# Designing a minibinder against a cupin domain

The site on this cupin type-2 domain-containing protein poses a chemical problem: acidic loops lie beside nonpolar patches and strands bearing aromatic side chains. A binder must cover the greasy surfaces while compensating polar groups for the water they lose.

Target sequence: MGYHVIDPADIDPTPDRPCTHRSVGDAADLSELAMNVYEADPGQQLPLVYHYHDRQEEVFYVLSGTLSVETPEGEYAVGPDEVFVADPDSPHRAYNAAESGEPVRVLAIGAPPAADDAHPYEPER

Starting binder, 70 residues: GPSPHSLPVRLVIEWRGEPLYADVDLDLTKDSLQSQGRAALVRALREAGAEITPEIQRKIRRKLMNDFSN

This is the structural model for those sequences.
């Protein structure tokens, strides 16, 4: 039995990320899900690459600003208190549009844990 | 600069109370990004004198999950 209160501001950002990425899941030693808080300035993307997962469901809860999501089916815009869900086998690239004029803050969750689950995706021209 | 098929990243894992860094040039033509990250972390830990115990394997798995999830 254990309880934790974690302020993401106390978590060191993950190095070499396209935007500010703080792992709540790592700080809380979570075993069943990934939980990350992102802050992206205009023009920055959240993921390392355009990608998809074999098994992992991914949820992006927008805390503030507007999240853009590029997919093979088109572009989505996701506003504050809205949620974007990527099913398994669904390529996506979440980003803050260069013209948006403000940062986007996102709580992102991925589950279940799976080995060798994440794959890069090359979009069509 | 880096090639369009390569993505340099710095992974971090806590070892003996200190951050331990593992640098890897992810080969984007390969299917398993997590496998490449895992290999880099294991190498860095072994070079730092760590034994790769089941507990360390679980820590690596959780780290990779968070680093390669969006």
């Amino acid at each position: 039995m254990g309880y934790h209160v974690i302020d993401p501001a106390d978590i060191d950002p993950t190095p070499d990320r396209p935007c500010t990425h703080r792992s709540v899941g790592d700080a809380a030693d979570l075993s069943e899900l990934a939980m990350n808080v992102y802050e992206a300035d205009p023009g920055q993307q959240l993921p390392l690459v355009y990608h998809y997962h074999d098994r992992q469901e991914e949820v992006f809860y927008v805390l503030s600003g507007t999240l853009s999501v590029e997919t093979p089916e088109g572009e989505y815009a996701v506003g504050p208190d809205e949620v974007f869900v990527a099913d398994p086998d669904s390529p996506h690239r979440a980003y803050n549009a260069a013209e948006s004029g403000e940062p986007v803050r996102v709580l992102a969750i991925g589950a279940p844990p799976a080995a060798d689950d994440a794959h890069p995706y090359e979009p069509e021209r | 600069g880096p090639s369009p098929h390569s993505l340099p990243v710095r992974l971090v894992i806590e070892w003996r109370g200190e951050p331990l860094y593992a640098d890897v040039d992810l080969d984007l033509t390969k299917d398993s990004l997590q496998s490449q990250g895992r290999a880099a972390l294991v190498r860095a830990l072994r070079e730092a004198g760590a034994e790769i115990t089941p507990e360390i394997q679980r820590k690596i798995r959780r780290k990779l999950m968070n680093d390669f999830s969006n």

Every structure and change in binding described here is computed, not measured. Each candidate mutates the binder in the best design so far and is compared with that design.

## 1. Asp67 to Tyr

Against the starting design, Asp67 to Tyr likely ties on binding. This second-helix position loses its salt bridge to target Arg17 but keeps a backbone hydrogen bond to it, and the ring lies against target Thr14, Arg17 and Leu48. New packing may offset the lost charge pair. Asp67 stays.

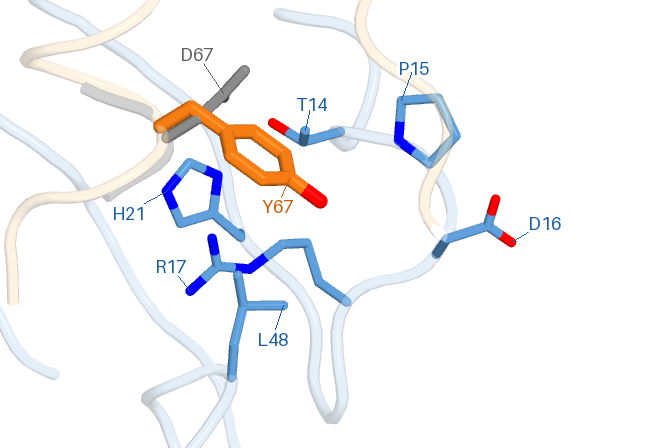
Asp67 to Tyr near target Thr14, Arg17 and Leu48, with the old side chain gray, the new one orange and target residues blue. Only one of the repeated predictions is pictured each time, with dashes for its possible hydrogen bonds; the discussion ignores those that don't recur across predictions.

## 2. Asp31 to Glu

The binder with Asp31 to Glu should bind about as avidly as the starting design. Either loop residue hydrogen bonds to target His119 through its backbone, so side-chain length plausibly matters little. Asp31 stays.

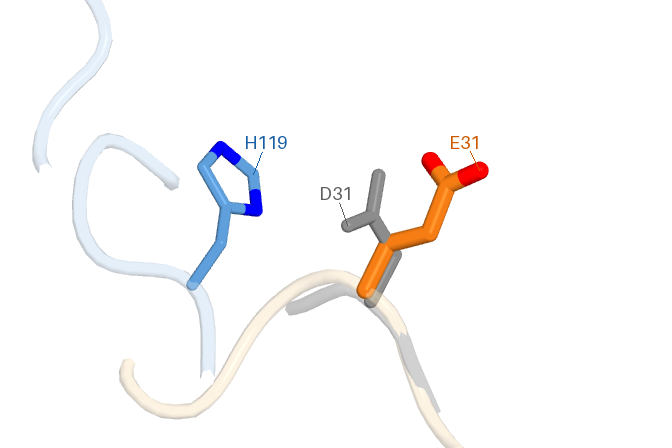
Asp31 to Glu beside target His119.

## 3. Met65 to Ile

For Met65 to Ile, the predicted consequence is no real difference. In the second helix, methionine touches target Leu33, Ala34 and Pro113, while the shorter isoleucine reaches only Pro113. A new hydrogen bond from binder Gln34 to the target's Ala114 backbone may compensate. Met65 stays.

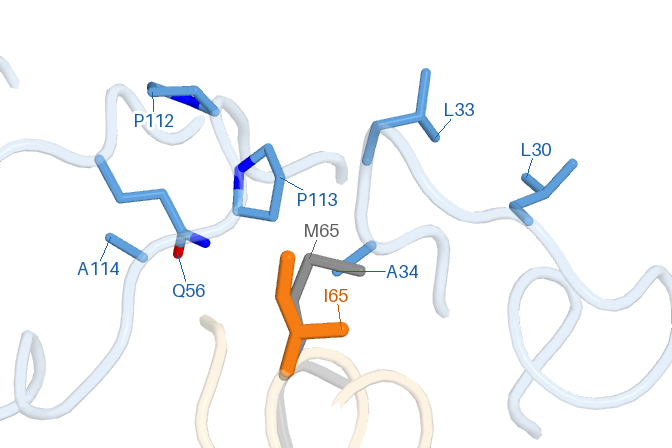
Met65 to Ile near target Leu33, Ala34 and Pro113.

## 4. Asp31 to Asn and Arg62 to Asn

Together, Asp31 to Asn and Arg62 to Asn likely win on binding. Position 31 keeps its backbone hydrogen bond to target His119. Position 62, in the second helix, trades a salt bridge with target Asp29 for contact with target Ser31. The contacts offer no clear explanation, and this candidate cannot separate the mutations. Both are carried forward.

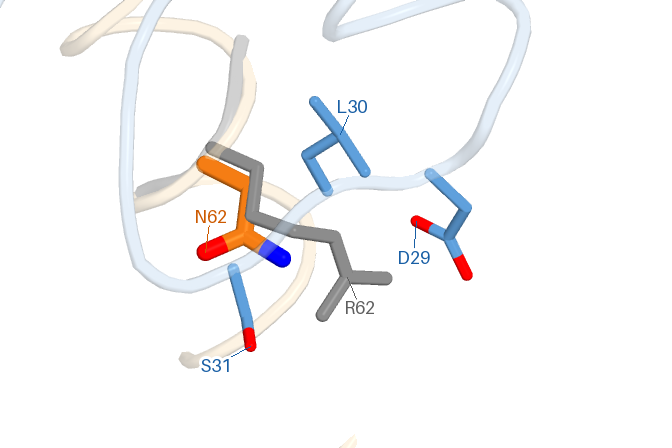
Arg62 to Asn near target Asp29, Leu30 and Ser31.

## 5. Leu28 to His and Asp67 to Glu

With Leu28 to His and Asp67 to Glu, the binder should bind less avidly than the best design so far. The loop histidine still touches target Val49 and Pro120, and glutamate preserves the salt bridge to target Arg17. A polar ring may suit that nonpolar patch poorly, or the longer acid may fit awkwardly. Neither can be blamed alone, and both are dropped.

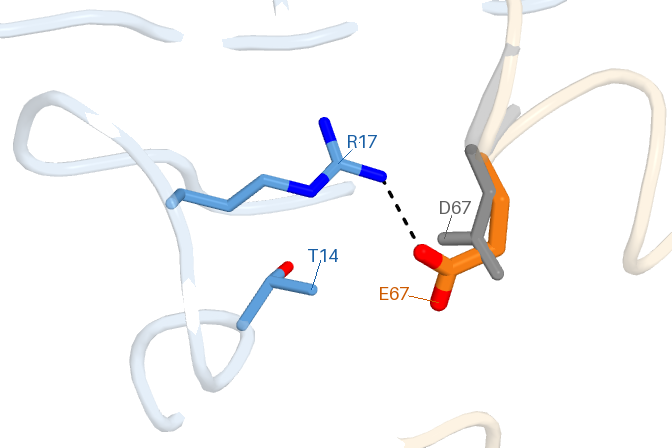
Asp67 to Glu near target Thr14 and Arg17.

## 6. Val9 to Leu

Val9 to Leu brings a predicted gain in binding. Both residues rest on target Leu48 from the binder's first strand, but leucine's longer reach may give a snugger hydrophobic fit. Hydrogen bonds also appear from binder Asn31 to target His119 and from the binder's Gln34 backbone to target Asp116. Leu9 is carried forward.

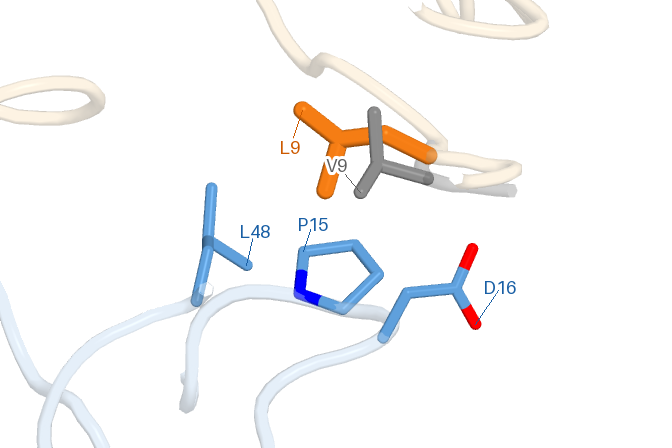
Val9 to Leu near target Pro15, Asp16 and Leu48.

## 7. Asp67 to Leu

Against the best design so far, Asp67 to Leu likely loses by a wide margin. The backbone hydrogen bond to target Arg17 survives, but the salt bridge goes. Tyrosine gave up the same bridge and gained packing, whereas leucine gains none, which may explain the difference. Asp67 stays.

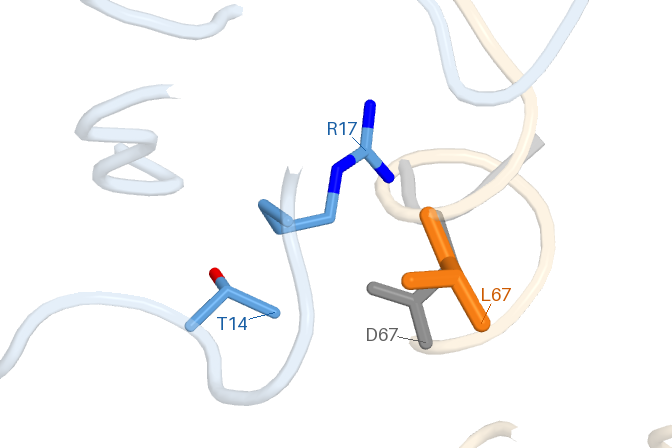
Asp67 to Leu near target Thr14 and Arg17.

## 8. Asn62 to Glu

The binder with Asn62 to Glu should bind far less avidly. In the best design so far, Asn62 hydrogen bonds to target Asp29 and the target's Leu30 backbone. Glutamate loses these bonds and puts negative charge beside Asp29, whose salt bridge with binder Arg58 also disappears. Repulsion is a likely cause. Asn62 stays.

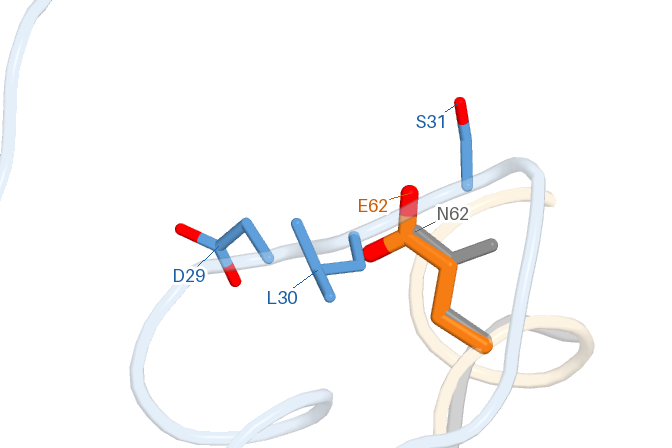
Asn62 to Glu near target Asp29, Leu30 and Ser31.

## 9. Leu9 to Ile

The computed consequence of Leu9 to Ile is a loss in binding. Isoleucine still touches target Leu48 and adds target Asp16, but the hydrogen bonds that arrived with leucine vanish. Like valine, isoleucine branches next to the backbone, a shape that may fit less well here. Leu9 stays.

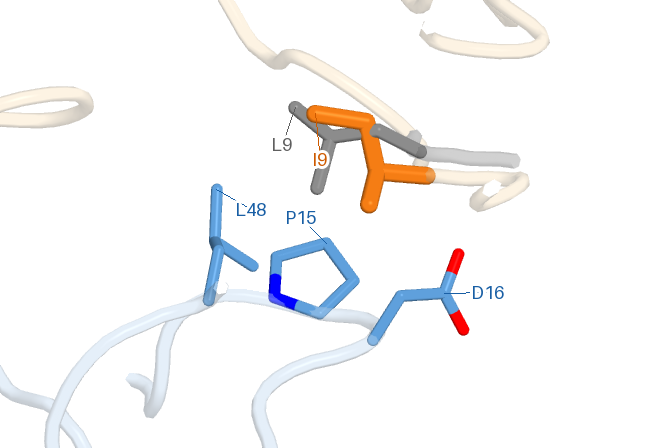
Leu9 to Ile near target Asp16 and Leu48.

## 10. Lys63 to Arg

Against the best design so far, Lys63 to Arg likely wins. Arginine keeps this second-helix position's salt bridge to target Asp26, packs against that residue and adds a hydrogen bond to target Thr14. Its broad guanidinium group can serve several partners at once, which probably helps. Arg63 is carried forward.

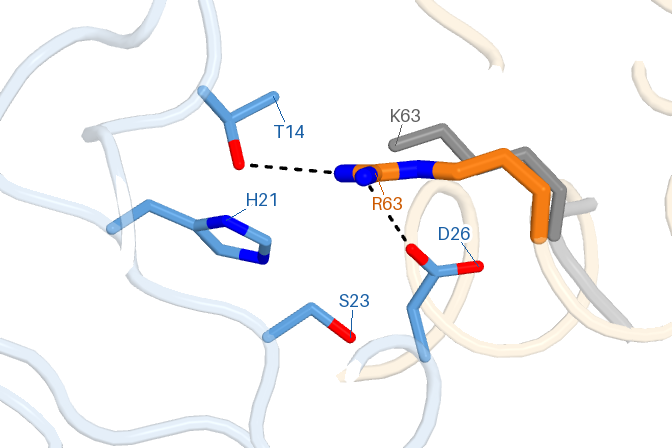
Lys63 to Arg near target Thr14 and Asp26.

## 11. Asn31 to Gln

With Asn31 to Gln, the binder should bind about as avidly as before. Both amides touch and hydrogen bond to target His119, so the loop seems to accommodate the extra length. Asn31 stays.

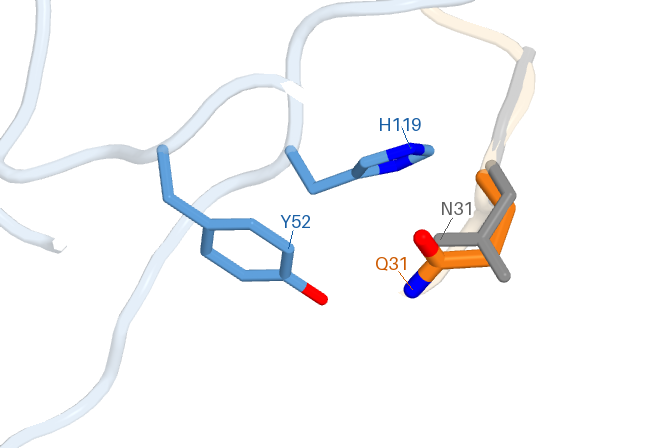
Asn31 to Gln near target Tyr52 and His119.

## 12. Asn31 to Asp

Asn31 to Asp makes little predicted difference to binding. Aspartate preserves the packing and hydrogen bond with target His119. Since this reverses half of candidate 4, it suggests that the earlier gain came mainly from Asn62, although the binder has changed since. Asn31 stays.

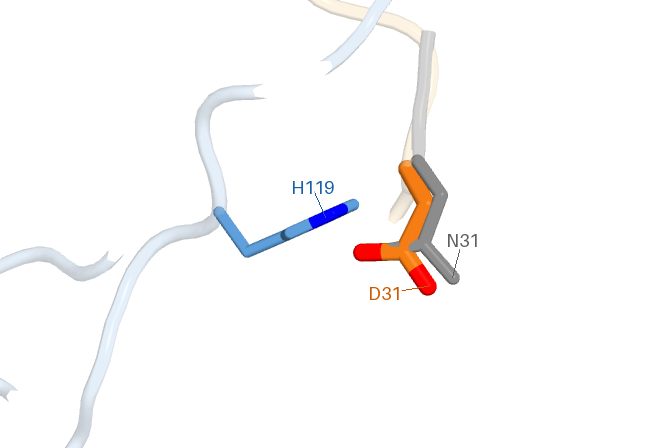
Asn31 to Asp beside target His119.

## 13. Leu33 to Ile

Leu33 to Ile likely ties with the best design so far. This first-helix position loses a backbone hydrogen bond to target Asp116 but still covers target Pro120, for which either aliphatic shape appears adequate. Leu33 stays.

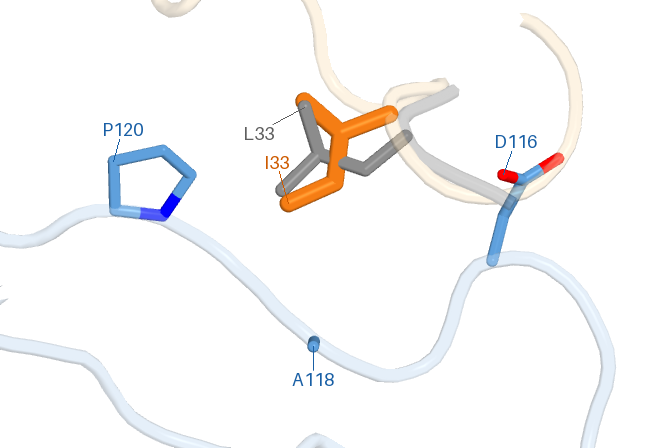
Leu33 to Ile near target Asp116 and Pro120.

## 14. Asn70 to Phe

The binder with Asn70 to Phe should bind with much the same avidity. The terminal asparagine hydrogen bonds to target Asn36 and Tyr38. Phenylalanine gives up those bonds but spreads across more of the target's strands, adding Ala34, Ile109 and Gly110 among others. Burial may roughly repay the lost polar contacts. Asn70 stays.

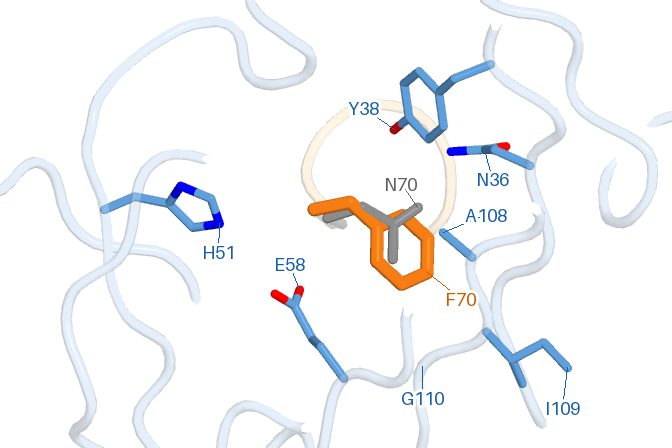
Asn70 to Phe among target Asn36, Tyr38, Glu58 and Ala108.

## 15. Arg63 to His

For Arg63 to His, the predicted consequence is a large loss in binding. Histidine hydrogen bonds to target Asp26, but the salt bridge and the bond to target Thr14 are gone. A shorter, mostly neutral side chain seems a poor substitute here. Arg63 stays.

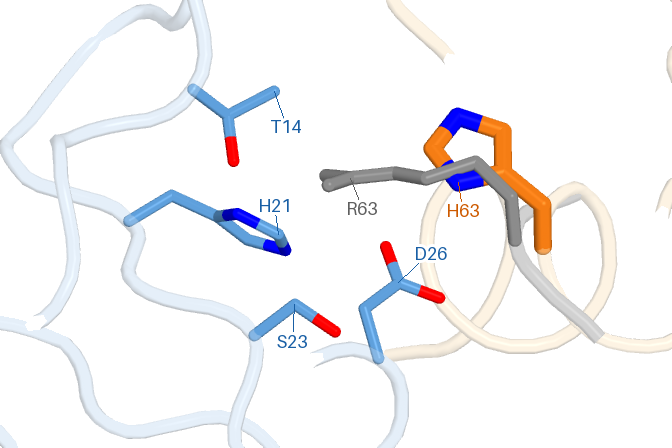
Arg63 to His near target Thr14 and Asp26.

## 16. Arg58 to Lys

Against the best design so far, Arg58 to Lys likely ties. Arginine bridges from the second helix to target Asp29, whereas lysine only grazes target Ser31. That salt bridge appears dispensable, perhaps because water competes for it. Arg58 stays.

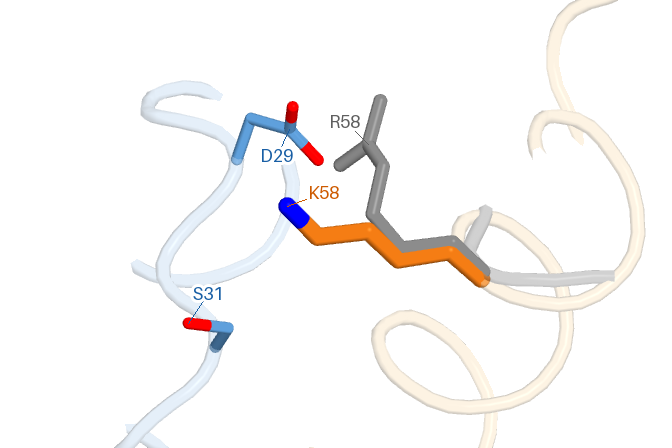
Arg58 to Lys near target Asp29 and Ser31.

## 17. Arg63 to Gln

With Arg63 to Gln, the binder should bind much less avidly. Glutamine scarcely reaches target Asp26 and loses the bond to target Thr14. Together with histidine, this points to a need for length and positive charge. Arg63 stays.

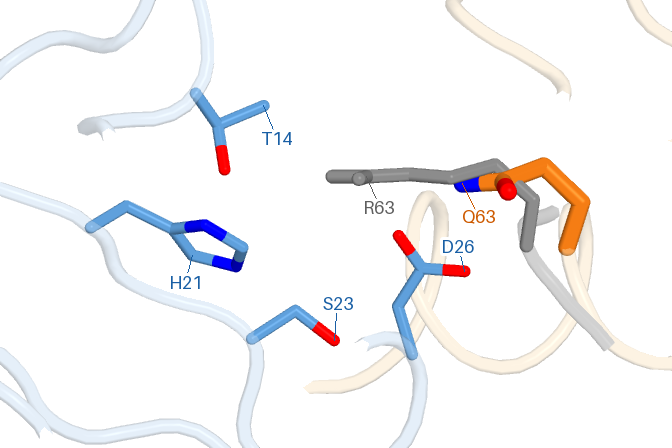
Arg63 to Gln near target Thr14 and Asp26.

## 18. Gly1 to Asn

Gly1 to Asn leaves predicted binding about the same. Neither residue at the binder's N-terminus makes lasting contact with the target. Binder Asn62 loses its hydrogen bond to target Asp29, with no evident cost. Gly1 stays.

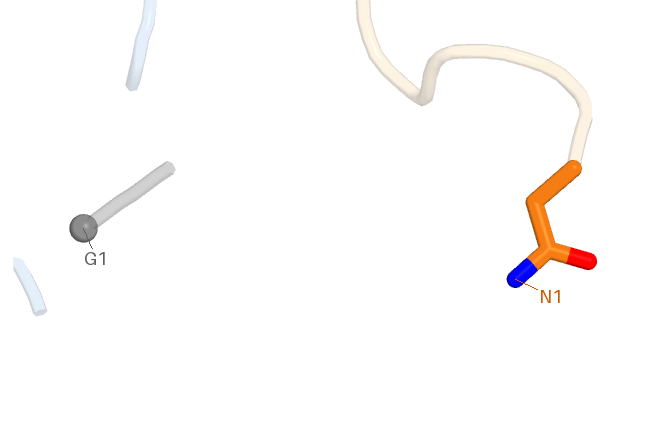
Gly1 to Asn, with the old binder laid onto the new pose and no target residue close enough to draw.

## The resulting design

The best design overall is candidate 10, carrying Val9 to Leu, Asp31 to Asn, Arg62 to Asn and Lys63 to Arg. It is predicted to bind far better than the starting design, and its interface is modelled with confidence.

Final sequence: GPSPHSLPLRLVIEWRGEPLYADVDLDLTKNSLQSQGRAALVRALREAGAEITPEIQRKIRNRLMNDFSN

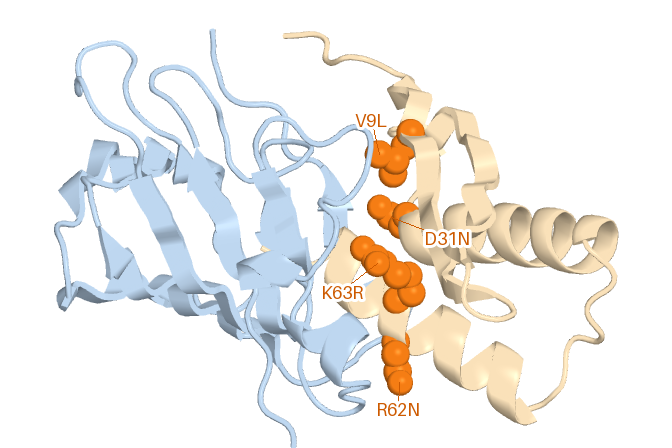
The whole final complex, with the target pale blue, the binder pale orange and side chains that differ from the start as orange spheres.

## What this target wants

Along the binder's second helix, the predictions favor arginine at 63, spanning target Asp26 and Thr14, and a small neutral amide at 62 beside target Asp29. Position 67 suits aspartate facing target Arg17, although the final model shows only their backbone hydrogen bond; tyrosine was comparable early on. On the first strand, leucine at 9 is preferred against target Leu48.

Binder Gln34, Asn66 and Ser69 supply further hydrogen bonds, and Leu7 and Phe68 also cover target Leu48, but these positions were never varied. The predictions tolerate an amide or acid at 31, isoleucine at 33 or 65, lysine at 58 and phenylalanine at 70. They disfavor negative charge at 62, shorter neutral residues at 63, leucine at 67, branching next to the backbone at 9, and His28 combined with Glu67.